Student: How does a nanobody grip a surface that is greasy in the middle and charged around the edge? The target is an SCP2 domain-containing protein from Parvularcula, and its site mixes methionine, leucine, isoleucine and alanine with arginine, lysine, glutamate and aspartate. These are the two chains.
Target sequence: MSSIASSLETAAKESFLAPFAGVLRIECTDDGSSLWIDGREDAVAISEAAPPEVMSRFCLWRGDGQVLRTVLSGQRRLETAMTAGQLKISGDMAVMARLKIRDFE
Starting nanobody: QVQLVESGGGSVQAGGSLRLSCAASGSISSIFVMAWFRQAPGKGREGVAVIFLKPYVFDAVKGRFTISQDNAKNTLYLQMNSLKPEDTAMYYCAAKLAGQGPFELSSEEAYAYWGQGTQVTVSS

In silico complex, binder last:
Amino acid sequence: MSSIASSLETAAKESFLAPFAGVLRIECTDDGSSLWIDGREDAVAISEAAPPEVMSRFCLWRGDGQVLRTVLSGQRRLETAMTAGQLKISGDMAVMARLKIRDFE
Amino acid sequence: QVQLVESGGGSVQAGGSLRLSCAASGSISSIFVMAWFRQAPGKGREGVAVIFLKPYVFDAVKGRFTISQDNAKNTLYLQMNSLKPEDTAMYYCAAKLAGQGPFELSSEEAYAYWGQGTQVTVSS
């Protein structure tokens, strides 16, 4: 059996192509599963387990799997999901200031 | 249909302080993110500070500058302390609309509206 977060891995790999000197955790509220986007090195690494030495220094995206999928696949813009209250962002906001999300337009 | 007007620039000695203001008007309810950028002579615009859920200042000014906003007055502020000669630049206020431009808050391409700029000059 796979988690909802694991089903997002391909879309996440396509959305986060550049490092951003930080760590992003994407948490699916449906089943509590997470996908970790480690942008601390010169290549982005994606895993289901927390990367080493992250401690509590990460940005958190929380939403249900469908919402997260639509954002990561480019079907929906991040801003729209946030304004609708369907995606919540918290934690290390330095990540959001440095992050470059693939522009599907 | 957003207008941004900066004020508060001027000349100070190194170590001094200035407070910049940016008054927003027009369709301000459509603004998703506001930020400060600066441009030194012969260089591109670089991000200085942004408010996205929480204030953030970029590395070059960390510990010295503070960004804040007063929603009742639709005004964005940049408090600039411990100023250095390398802070000399034209400072711009910028606004990003939801759904327009790439999501890359340090990039000028993300922002649809810009003020005219206010000059900050720091002498040694």
């Amino acid at each position: 059996m796979s988690s909802i977060a694991s089903s997002l891995e391909t879309a996440a790999k396509e959305s986060f192509l550049a490092p951003f000197a930080g760590v992003l955790r994407i948490e699916c509220t449906d089943d509590g599963s997470s996908l970790w986007i480690d942008g601390r090195e010169d290549a982005v690494a994606i895993s289901e387990a927390a990367p080493p030495e992250v401690m509590s220094r990460f940005c958190l995206w929380r939403g249900d799997g469908q919402v997260l999928r639509t954002v990561l696949s480019g079907q929906r813009r991040l801003e729209t999901a946030m304004t609708a209250g369907q995606l919540k962002i918290s934690g290390d906001m330095a990540v959001m200031a440095r992050l470059k999300i693939r522009d599907f337009e | 249909q957003v207008q941004l007007v900066e004020s508060g620039g001027g000349s100070v000695q190194a170590g001094g302080s200035l407070r910049l203001s940016c008054a927003a008007s027009g369709s301000i309810s459509s603004i998703f993110v506001m930020a400060w950028f600066r441009q030194a002579p012969g260089k591109g615009r670089e991000g200085v500070a942004v408010i996205f859920l929480k204030p953030y200042v970029f590395d070059a000014v960390k510990g010295r500058f503070t960004i804040s906003q007063d929603n009742a007055k639709n005004t964005l502020y940049l408090q600039m302390n411990s100023l250095k000669p390398e802070d000399t630049a034209m400072y711009y206020c910028a606004a990003k609309l939801a759904g327009q431009g790439p999501f890359e808050l340090s990039s000028e391409e993300a922002y649809a509206y810009w003020g005219q700029g206010t000059q900050v000059t720091v002498s040694s």

Tutor: That is the chemical problem: cover the oily part with side chains that like oil, and meet each charge with a suitable partner. On the target, Leu78, Met82, Ile89, Met93, Met96 and Ala97 form the greasy part, while Arg77, Glu79, Arg98, Lys100 and Asp103 bring charge. Everything we discuss, poses and rankings alike, comes from a model that predicts interfaces and scores them, not from measurement. Residues are counted straight along each chain, not by an antibody scheme.

Student: Begin with the nanobody's second binding loop, CDR2. What does the substitution Lys54Ser do?

Tutor: This candidate performs on a par with the parent in silico, so the parent stays as it is. Lys54 lies against the target's Met93, and Ser54 still does. Elsewhere the binder's Lys96 gains contact with Glu79, while Phe58 loses its contact with Ala97. A long charged chain probably has little to offer an oily methionine, so a short one costs nothing.

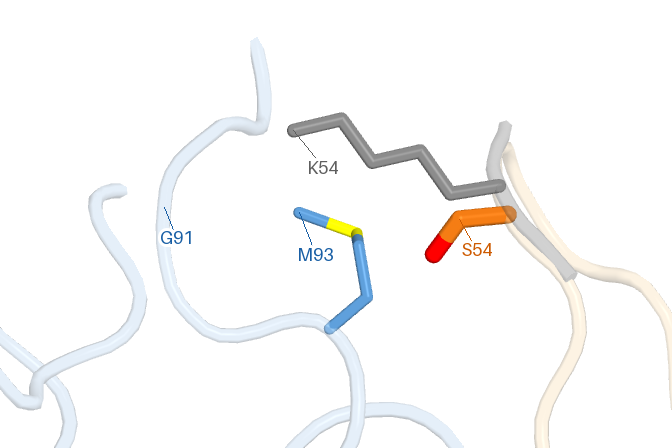
Lys54Ser beside the target's Gly91 and Met93, with the old side chain in gray, the new one in orange and target residues in blue. These views use one predicted model apiece and draw its polar contacts as dashes; the text goes by what most predictions agree on, which may be fewer bonds.

Student: Next, Asp59Ser+Phe103Glu+Leu105Asp, with one change in CDR2 and two in the third loop, CDR3?

Tutor: It underperforms the parent by a wide margin in silico and is dropped. In the parent, Phe103 covers Leu78, Met96 and Ile101 and pairs backbone to backbone with Ile101; Leu105 sits on Ala97, and Asp59 only grazes Arg98. The model finds no dependable pose for the variant. Putting acids where oily side chains met oily residues is a likely cause, though the three changes can't be separated.

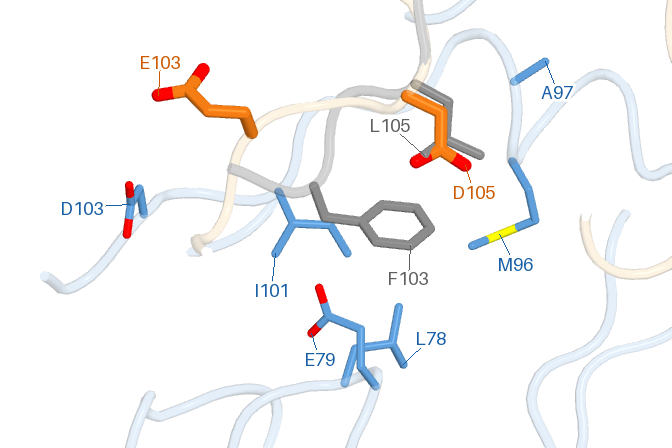
Phe103Glu and Leu105Asp, laid onto the earlier design's pose, near the target's Leu78, Met96, Ala97 and Ile101.

Student: What if position 103 stays oily but shrinks, as in Phe103Val alone?

Tutor: That candidate also underperforms by a wide margin in silico, and the parent is kept. The same Phe103 contacts are at stake, with Leu78, Met96 and Ile101, and again the prediction yields no trustworthy pose. Since this is a single substitution, the drop belongs to it. Valine is oily too, so the likely lack is size: it is too small to cover what the aromatic ring covers.

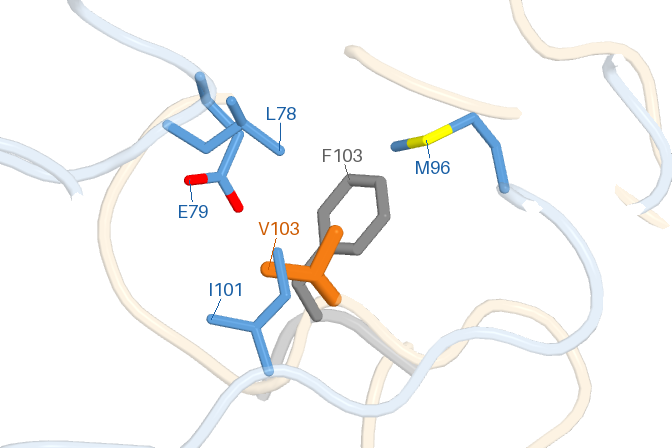
Phe103Val, laid onto the earlier design's pose, near the target's Leu78, Met96 and Ile101.

Student: Then consider larger rings: Phe32Trp+Phe52Trp, in CDR1 and CDR2.

Tutor: In silico this pair falls far below the parent, which carries on unchanged. Phe32 rests on Glu79, and Phe52 covers Met82, Ile89 and Met96. With both tryptophans in place, the interface can't be modelled with confidence. Extra bulk may not fit where phenylalanine did, but the pair doesn't show which position suffers.

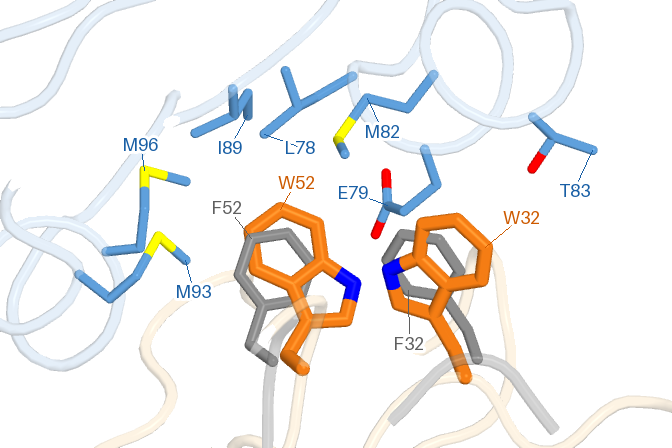
Phe32Trp and Phe52Trp near the target's Glu79, Met82, Ile89 and Met96.

Student: And Phe52Tyr, which keeps the ring and adds only a hydroxyl?

Tutor: It underperforms by a wide margin in silico, so Phe52 stays. Phe52 touches only oily target residues, Met82, Ile89 and Met96, and the tyrosine version has no reliable predicted pose. This is a lone change, so the fault is its own. The added polar group probably has no welcome among those side chains.

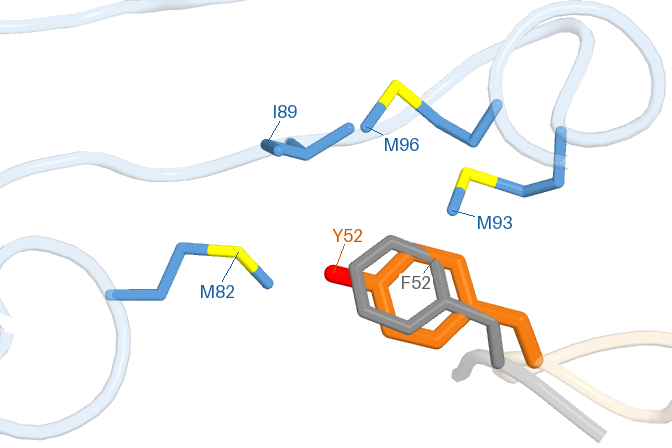
Phe52Tyr near the target's Met82, Ile89, Met93 and Met96.

Student: How about Phe52Gly+Phe58Leu in CDR2, together with Pro102Met in CDR3?

Tutor: This candidate ranks far behind the parent in silico and is set aside. Phe52 has the contacts just described, Phe58 lies on Ala97, and Pro102 makes only slight contact with Asp103. No convincing pose survives the three changes. Glycine has no side chain to cover the methionines, which probably hurts, but the shares of the other two are unknown.

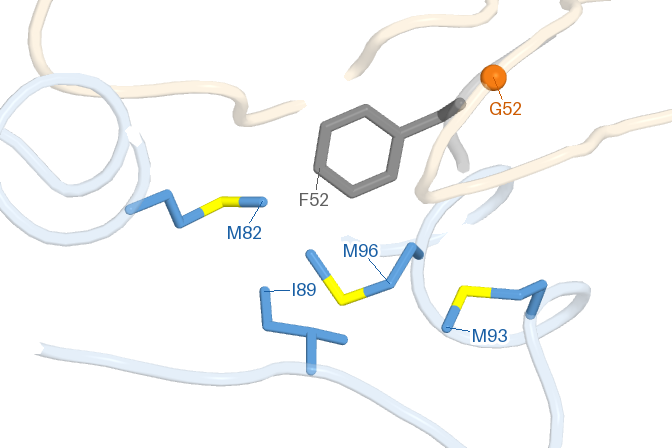
Phe52Gly, laid onto the earlier design's pose, near the target's Met82, Ile89, Met93 and Met96.

Student: Now Lys54Ser comes back with company: Lys54Ser+Gln100Asn+Ala110Ser, the last two in CDR3.

Tutor: The trio outperforms the parent in silico and becomes the new parent, so all three substitutions are carried forward. The contacts hardly explain it. Ser54 touches Met93 only lightly, position 100 stays at the fringe of Arg77 with either side chain, and position 110 has no lasting contact before or after. Lys54Ser alone made no difference, so the gain appears only with the combination, and neither partner has been tested by itself.

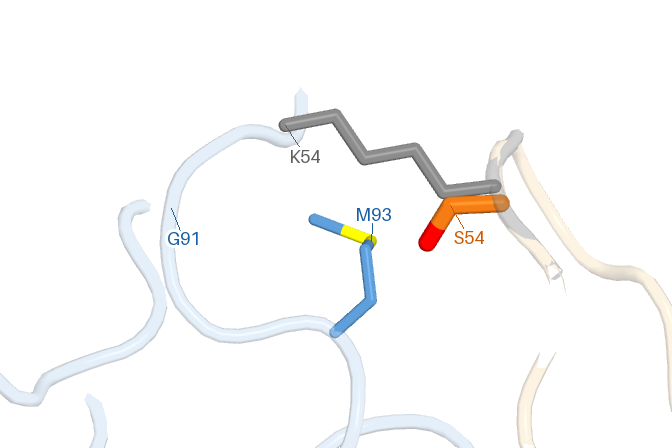
Lys54Ser near the target's Gly91 and Met93.

Student: From that parent, what about Phe32His+Phe52Gln+Ser54Phe?

Tutor: It underperforms by a wide margin in silico, and the parent stands. There Phe32 lies on Glu79 and Met82, Phe52 on Met82 and Met96, and Ser54 lightly on Met93. The changed loops give no pose the model trusts. Replacing Phe52 with polar glutamine probably spoils an oily contact, though the other two changes may share the blame.

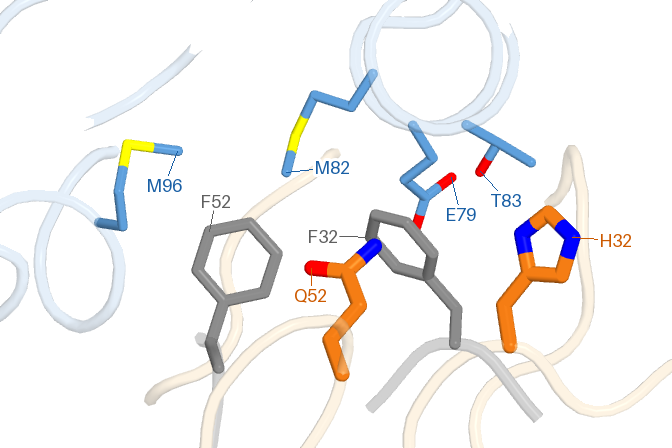
Phe32His and Phe52Gln near the target's Glu79, Met82 and Met96.

Student: Let's turn to Tyr56Trp in CDR2, joined by Gly99Ala in CDR3.

Tutor: In silico this candidate is much weaker than the parent, so neither change is kept. Tyr56 covers Ala94 and Ala97 and hydrogen-bonds to Arg98, while the backbone of Gly99 hydrogen-bonds to Arg77. The variant's placement is too uncertain to read contacts from. Tryptophan is bulkier than tyrosine and alanine bulkier than glycine, so either could crowd the interface.

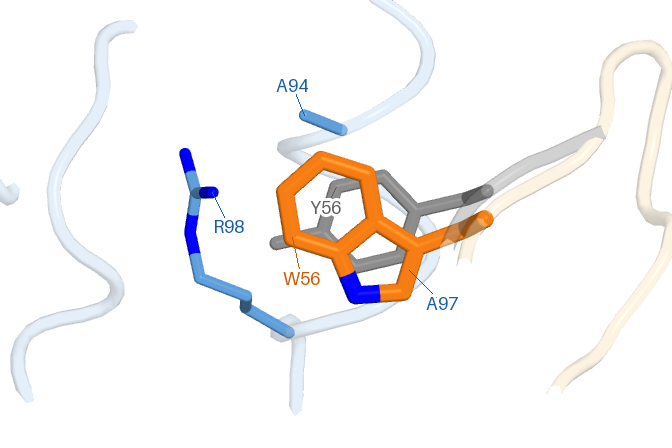
Tyr56Trp near the target's Ala94, Ala97 and Arg98.

Student: Does an acid suit position 56 better? Take Tyr56Asp+Glu104Met+Leu105Val.

Tutor: The parent outperforms it by a wide margin in silico and remains in place. Besides the Tyr56 contacts, the parent has Glu104 against Lys100 in a salt bridge and Leu105 on Ala97. None of these can be confirmed in the variant, which lacks a confident pose. Methionine can't answer the lysine's charge, which is one plausible loss among three.

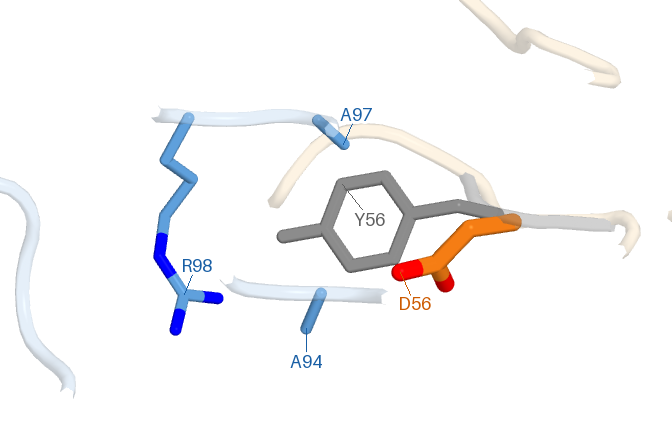
Tyr56Asp, laid onto the earlier design's pose, near the target's Ala94, Ala97 and Arg98.

Student: And Tyr56Leu+Glu104Gln+Ser106Leu, which touches two of the same positions?

Tutor: It underperforms in silico, by a plain rather than a wide margin, and is not adopted. This time the contacts can be read. Leu56 moves to Met93, giving up Ala94, Ala97 and the hydrogen bond to Arg98. Gln104 stays against Lys100 without the salt bridge, and Leu106 gains a firm contact with Ala97 where Ser106 had a slight one. The lost polar and charged links probably outweigh that gain.

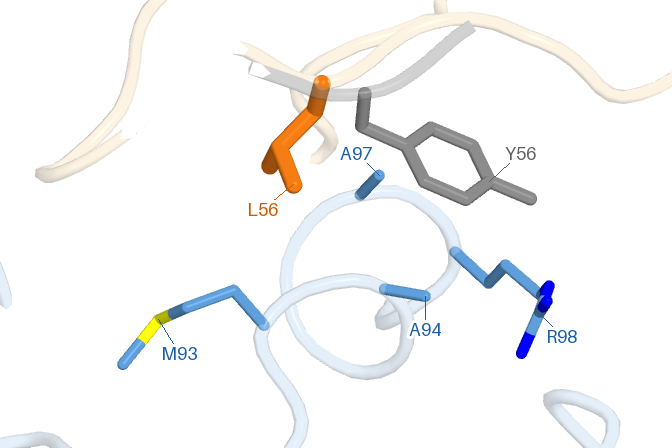
Tyr56Leu near the target's Met93, Ala94, Ala97 and Arg98.

Student: What about position 106 in CDR3 by itself, as Ser106Phe?

Tutor: This candidate underperforms the parent in silico, again plainly, so Ser106 stays. Serine touches Ala97 only slightly, and so does phenylalanine. The contacts therefore don't explain the drop; all they show is that a large ring buys no better hold here.

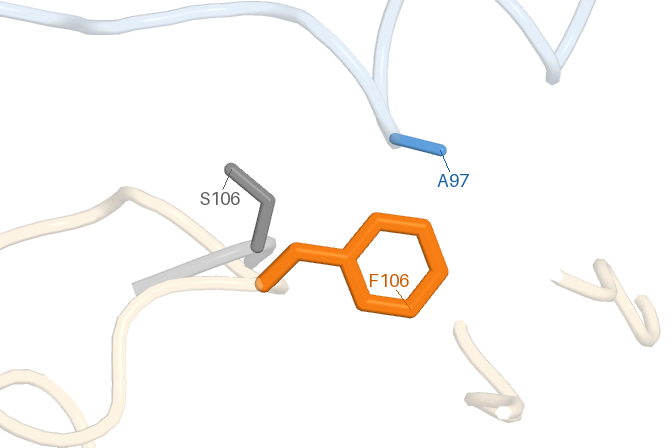
Ser106Phe near the target's Ala97.

Student: Lys96Arg, also in CDR3, swaps one positive side chain for another. How does it fare?

Tutor: It outperforms the parent in silico and takes its place, carrying Arg96 forward. Lys96 forms a salt bridge with Glu79 but also sits close to Arg77, which has the same charge. Arg96 keeps the salt bridge, and the close approach to Arg77 is no longer seen. Less repulsion may be the reason, even though the backbone hydrogen bond from Gly101 to Arg77 is lost.

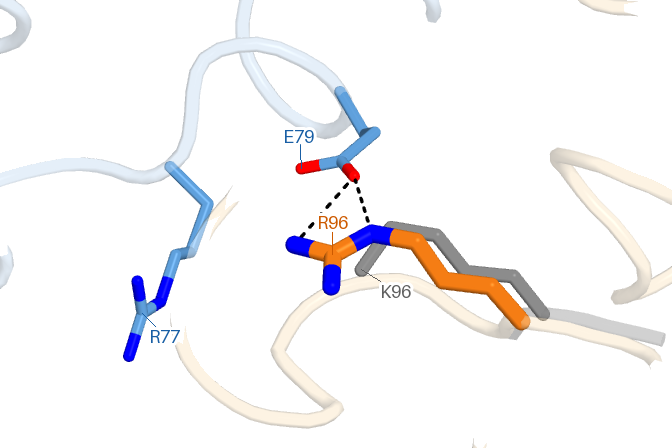
Lys96Arg near the target's Arg77 and Glu79.

Student: Now reverse that step alongside two CDR2 changes: Ser54Gly+Phe58Tyr+Arg96Lys.

Tutor: It underperforms by a wide margin in silico, and the parent is unchanged. Gly54 drops the contact with Met93, and Lys96 keeps its salt bridge but is close to Arg77 again. Tyr58 actually gains, with its side chain hydrogen-bonding to the backbone of Ala97, and Gly101's backbone bond to Arg77 returns. Tyr56 loses its contact with Arg98. The renewed like-charge approach fits the decline, but can't be singled out.

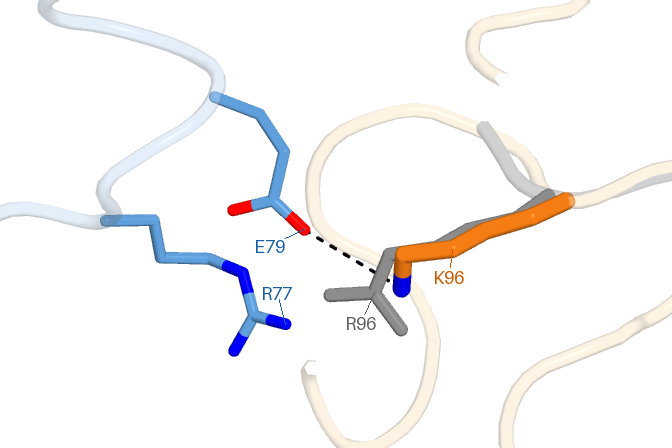
Arg96Lys near the target's Arg77 and Glu79.

Student: Try Phe58Leu again, this time with Gly101Asp in CDR3.

Tutor: The pair falls well short of the parent in silico and is discarded. Both original residues touch the target only lightly, Phe58 at Ala97 and Gly101 at Asp103, and the variant has no pose worth trusting. An aspartate near the target's Asp103 would set two negative charges close together, a possible cause, with Phe58Leu still a suspect.

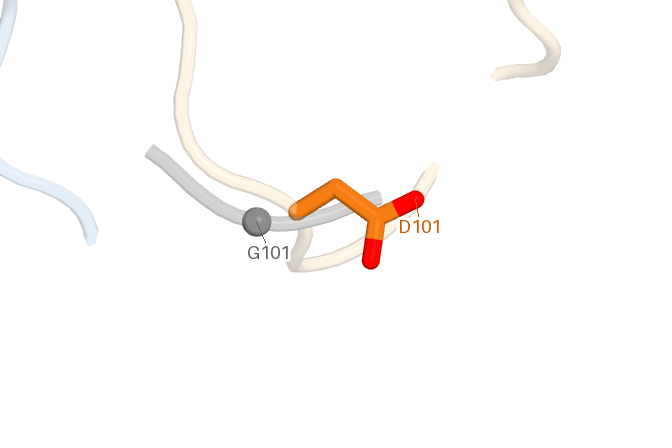
Gly101Asp, with no target residue close enough to be drawn.

Student: What of Val50Ser in CDR2 with Glu104Asp in CDR3?

Tutor: Together they outperform the parent in silico, so Ser50 and Asp104 are both carried into the new parent. Position 50 merely brushes Ala97 before and after. Asp104 still lies against Lys100, although the salt bridge Glu104 made is no longer seen. The contacts don't account for the gain, and neither substitution has been tested apart from the other.

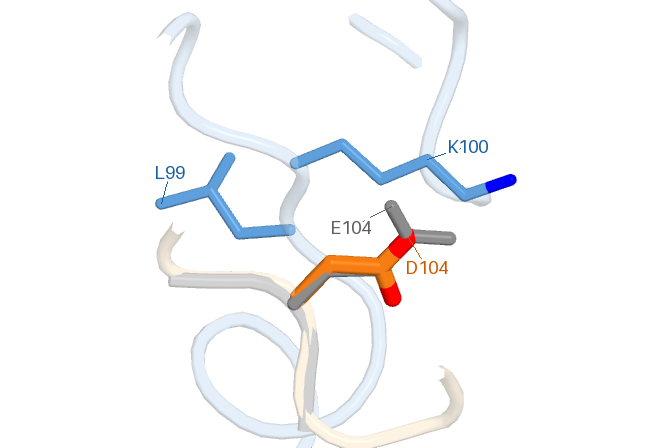
Glu104Asp near the target's Leu99 and Lys100.

Student: Could more aromatic surface help? Consider Phe32Trp+Leu53Phe+Leu105Phe, one change in each loop.

Tutor: It underperforms by a wide margin in silico, so the parent is retained, yet several contacts grow. Trp32 reaches Met82 and Thr83 as well as Glu79, Phe105 adds Met96 to Ala97, and the binder's Ala98 now meets Glu79. Against that, Phe53 keeps Met82 and Met93 but loses Ile89, and Ser54 loses Met93. The added bulk may disturb the fit; clearly, more contacts don't guarantee a better prediction.

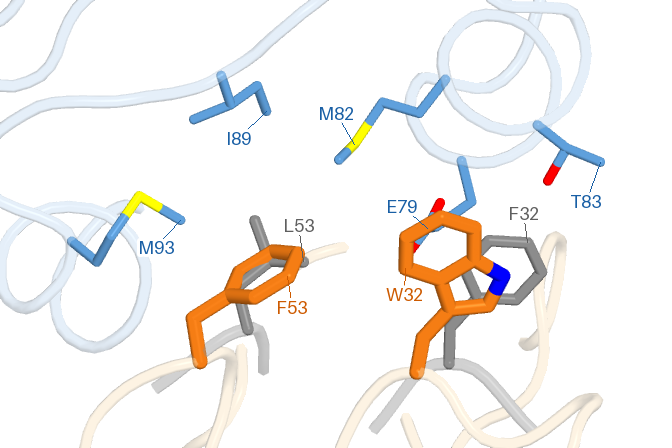
Phe32Trp and Leu53Phe near the target's Glu79, Met82, Thr83, Ile89 and Met93.

Student: And Gly101Pro+Ser106Phe, both in CDR3?

Tutor: This candidate underperforms the parent by a wide margin in silico and goes no further. Gly101 has light contact with Asp103 and Ser106 with Ala97, and the variant's interface isn't predicted with confidence. Ser106Phe alone was a plainer setback. Proline is much stiffer than glycine, so it may upset the loop, but the pair leaves that unproven.

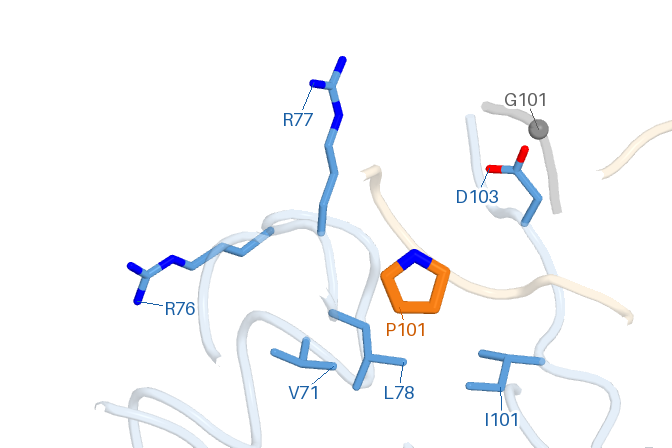
Gly101Pro, laid onto the earlier design's pose, near the target's Arg77, Leu78, Ile101 and Asp103.

Student: Which design stands at the end, and how does it differ from the start?

Tutor: The best is the parent carrying Val50Ser, Lys54Ser, Arg96 in place of Lys96, Gln100Asn, Glu104Asp and Ala110Ser. It outperforms the starting design by a wide margin in silico, with a confidently predicted interface.
Final nanobody: QVQLVESGGGSVQAGGSLRLSCAASGSISSIFVMAWFRQAPGKGREGVASIFLSPYVFDAVKGRFTISQDNAKNTLYLQMNSLKPEDTAMYYCAARLAGNGPFDLSSEESYAYWGQGTQVTVSS

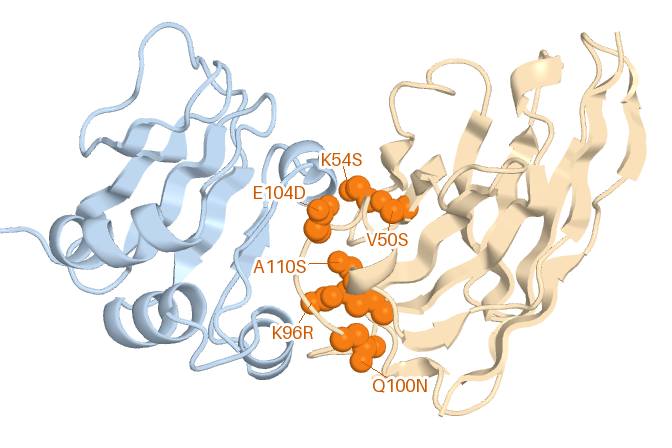
The whole final complex, with the target in pale blue, the binder in pale orange and the side chains that differ from the start as orange spheres.

Student: So what does this target want from a binder?

Tutor: The predictions favor an oily core left intact. Phe103 and Phe52 have the clearest cases, because single changes to valine and tyrosine respectively were enough for a large drop: 103 wants a full-sized aromatic ring, and 52 one without a hydroxyl. Phe32, Leu53 and Leu105 also look best as they are, but their replacements were tried only in groups. The same doubt applies to Tyr56, which covers the alanines and reaches Arg98; tryptophan, aspartate and leucine there all came in losing combinations.

Around that core, match the charges. Position 96 wants a positive side chain for Glu79, with arginine favored over lysine. Position 104 seems to suit an acid facing Lys100: aspartate came with a gain, glutamine and methionine with losses, always in company. Position 54 can be a small serine, and 106 should stay small, since phenylalanine alone is a setback. Avoid acids in the oily patch, be wary of replacing Gly101, and don't add bulk just to collect contacts. Whether any of these designs really binds is still unknown.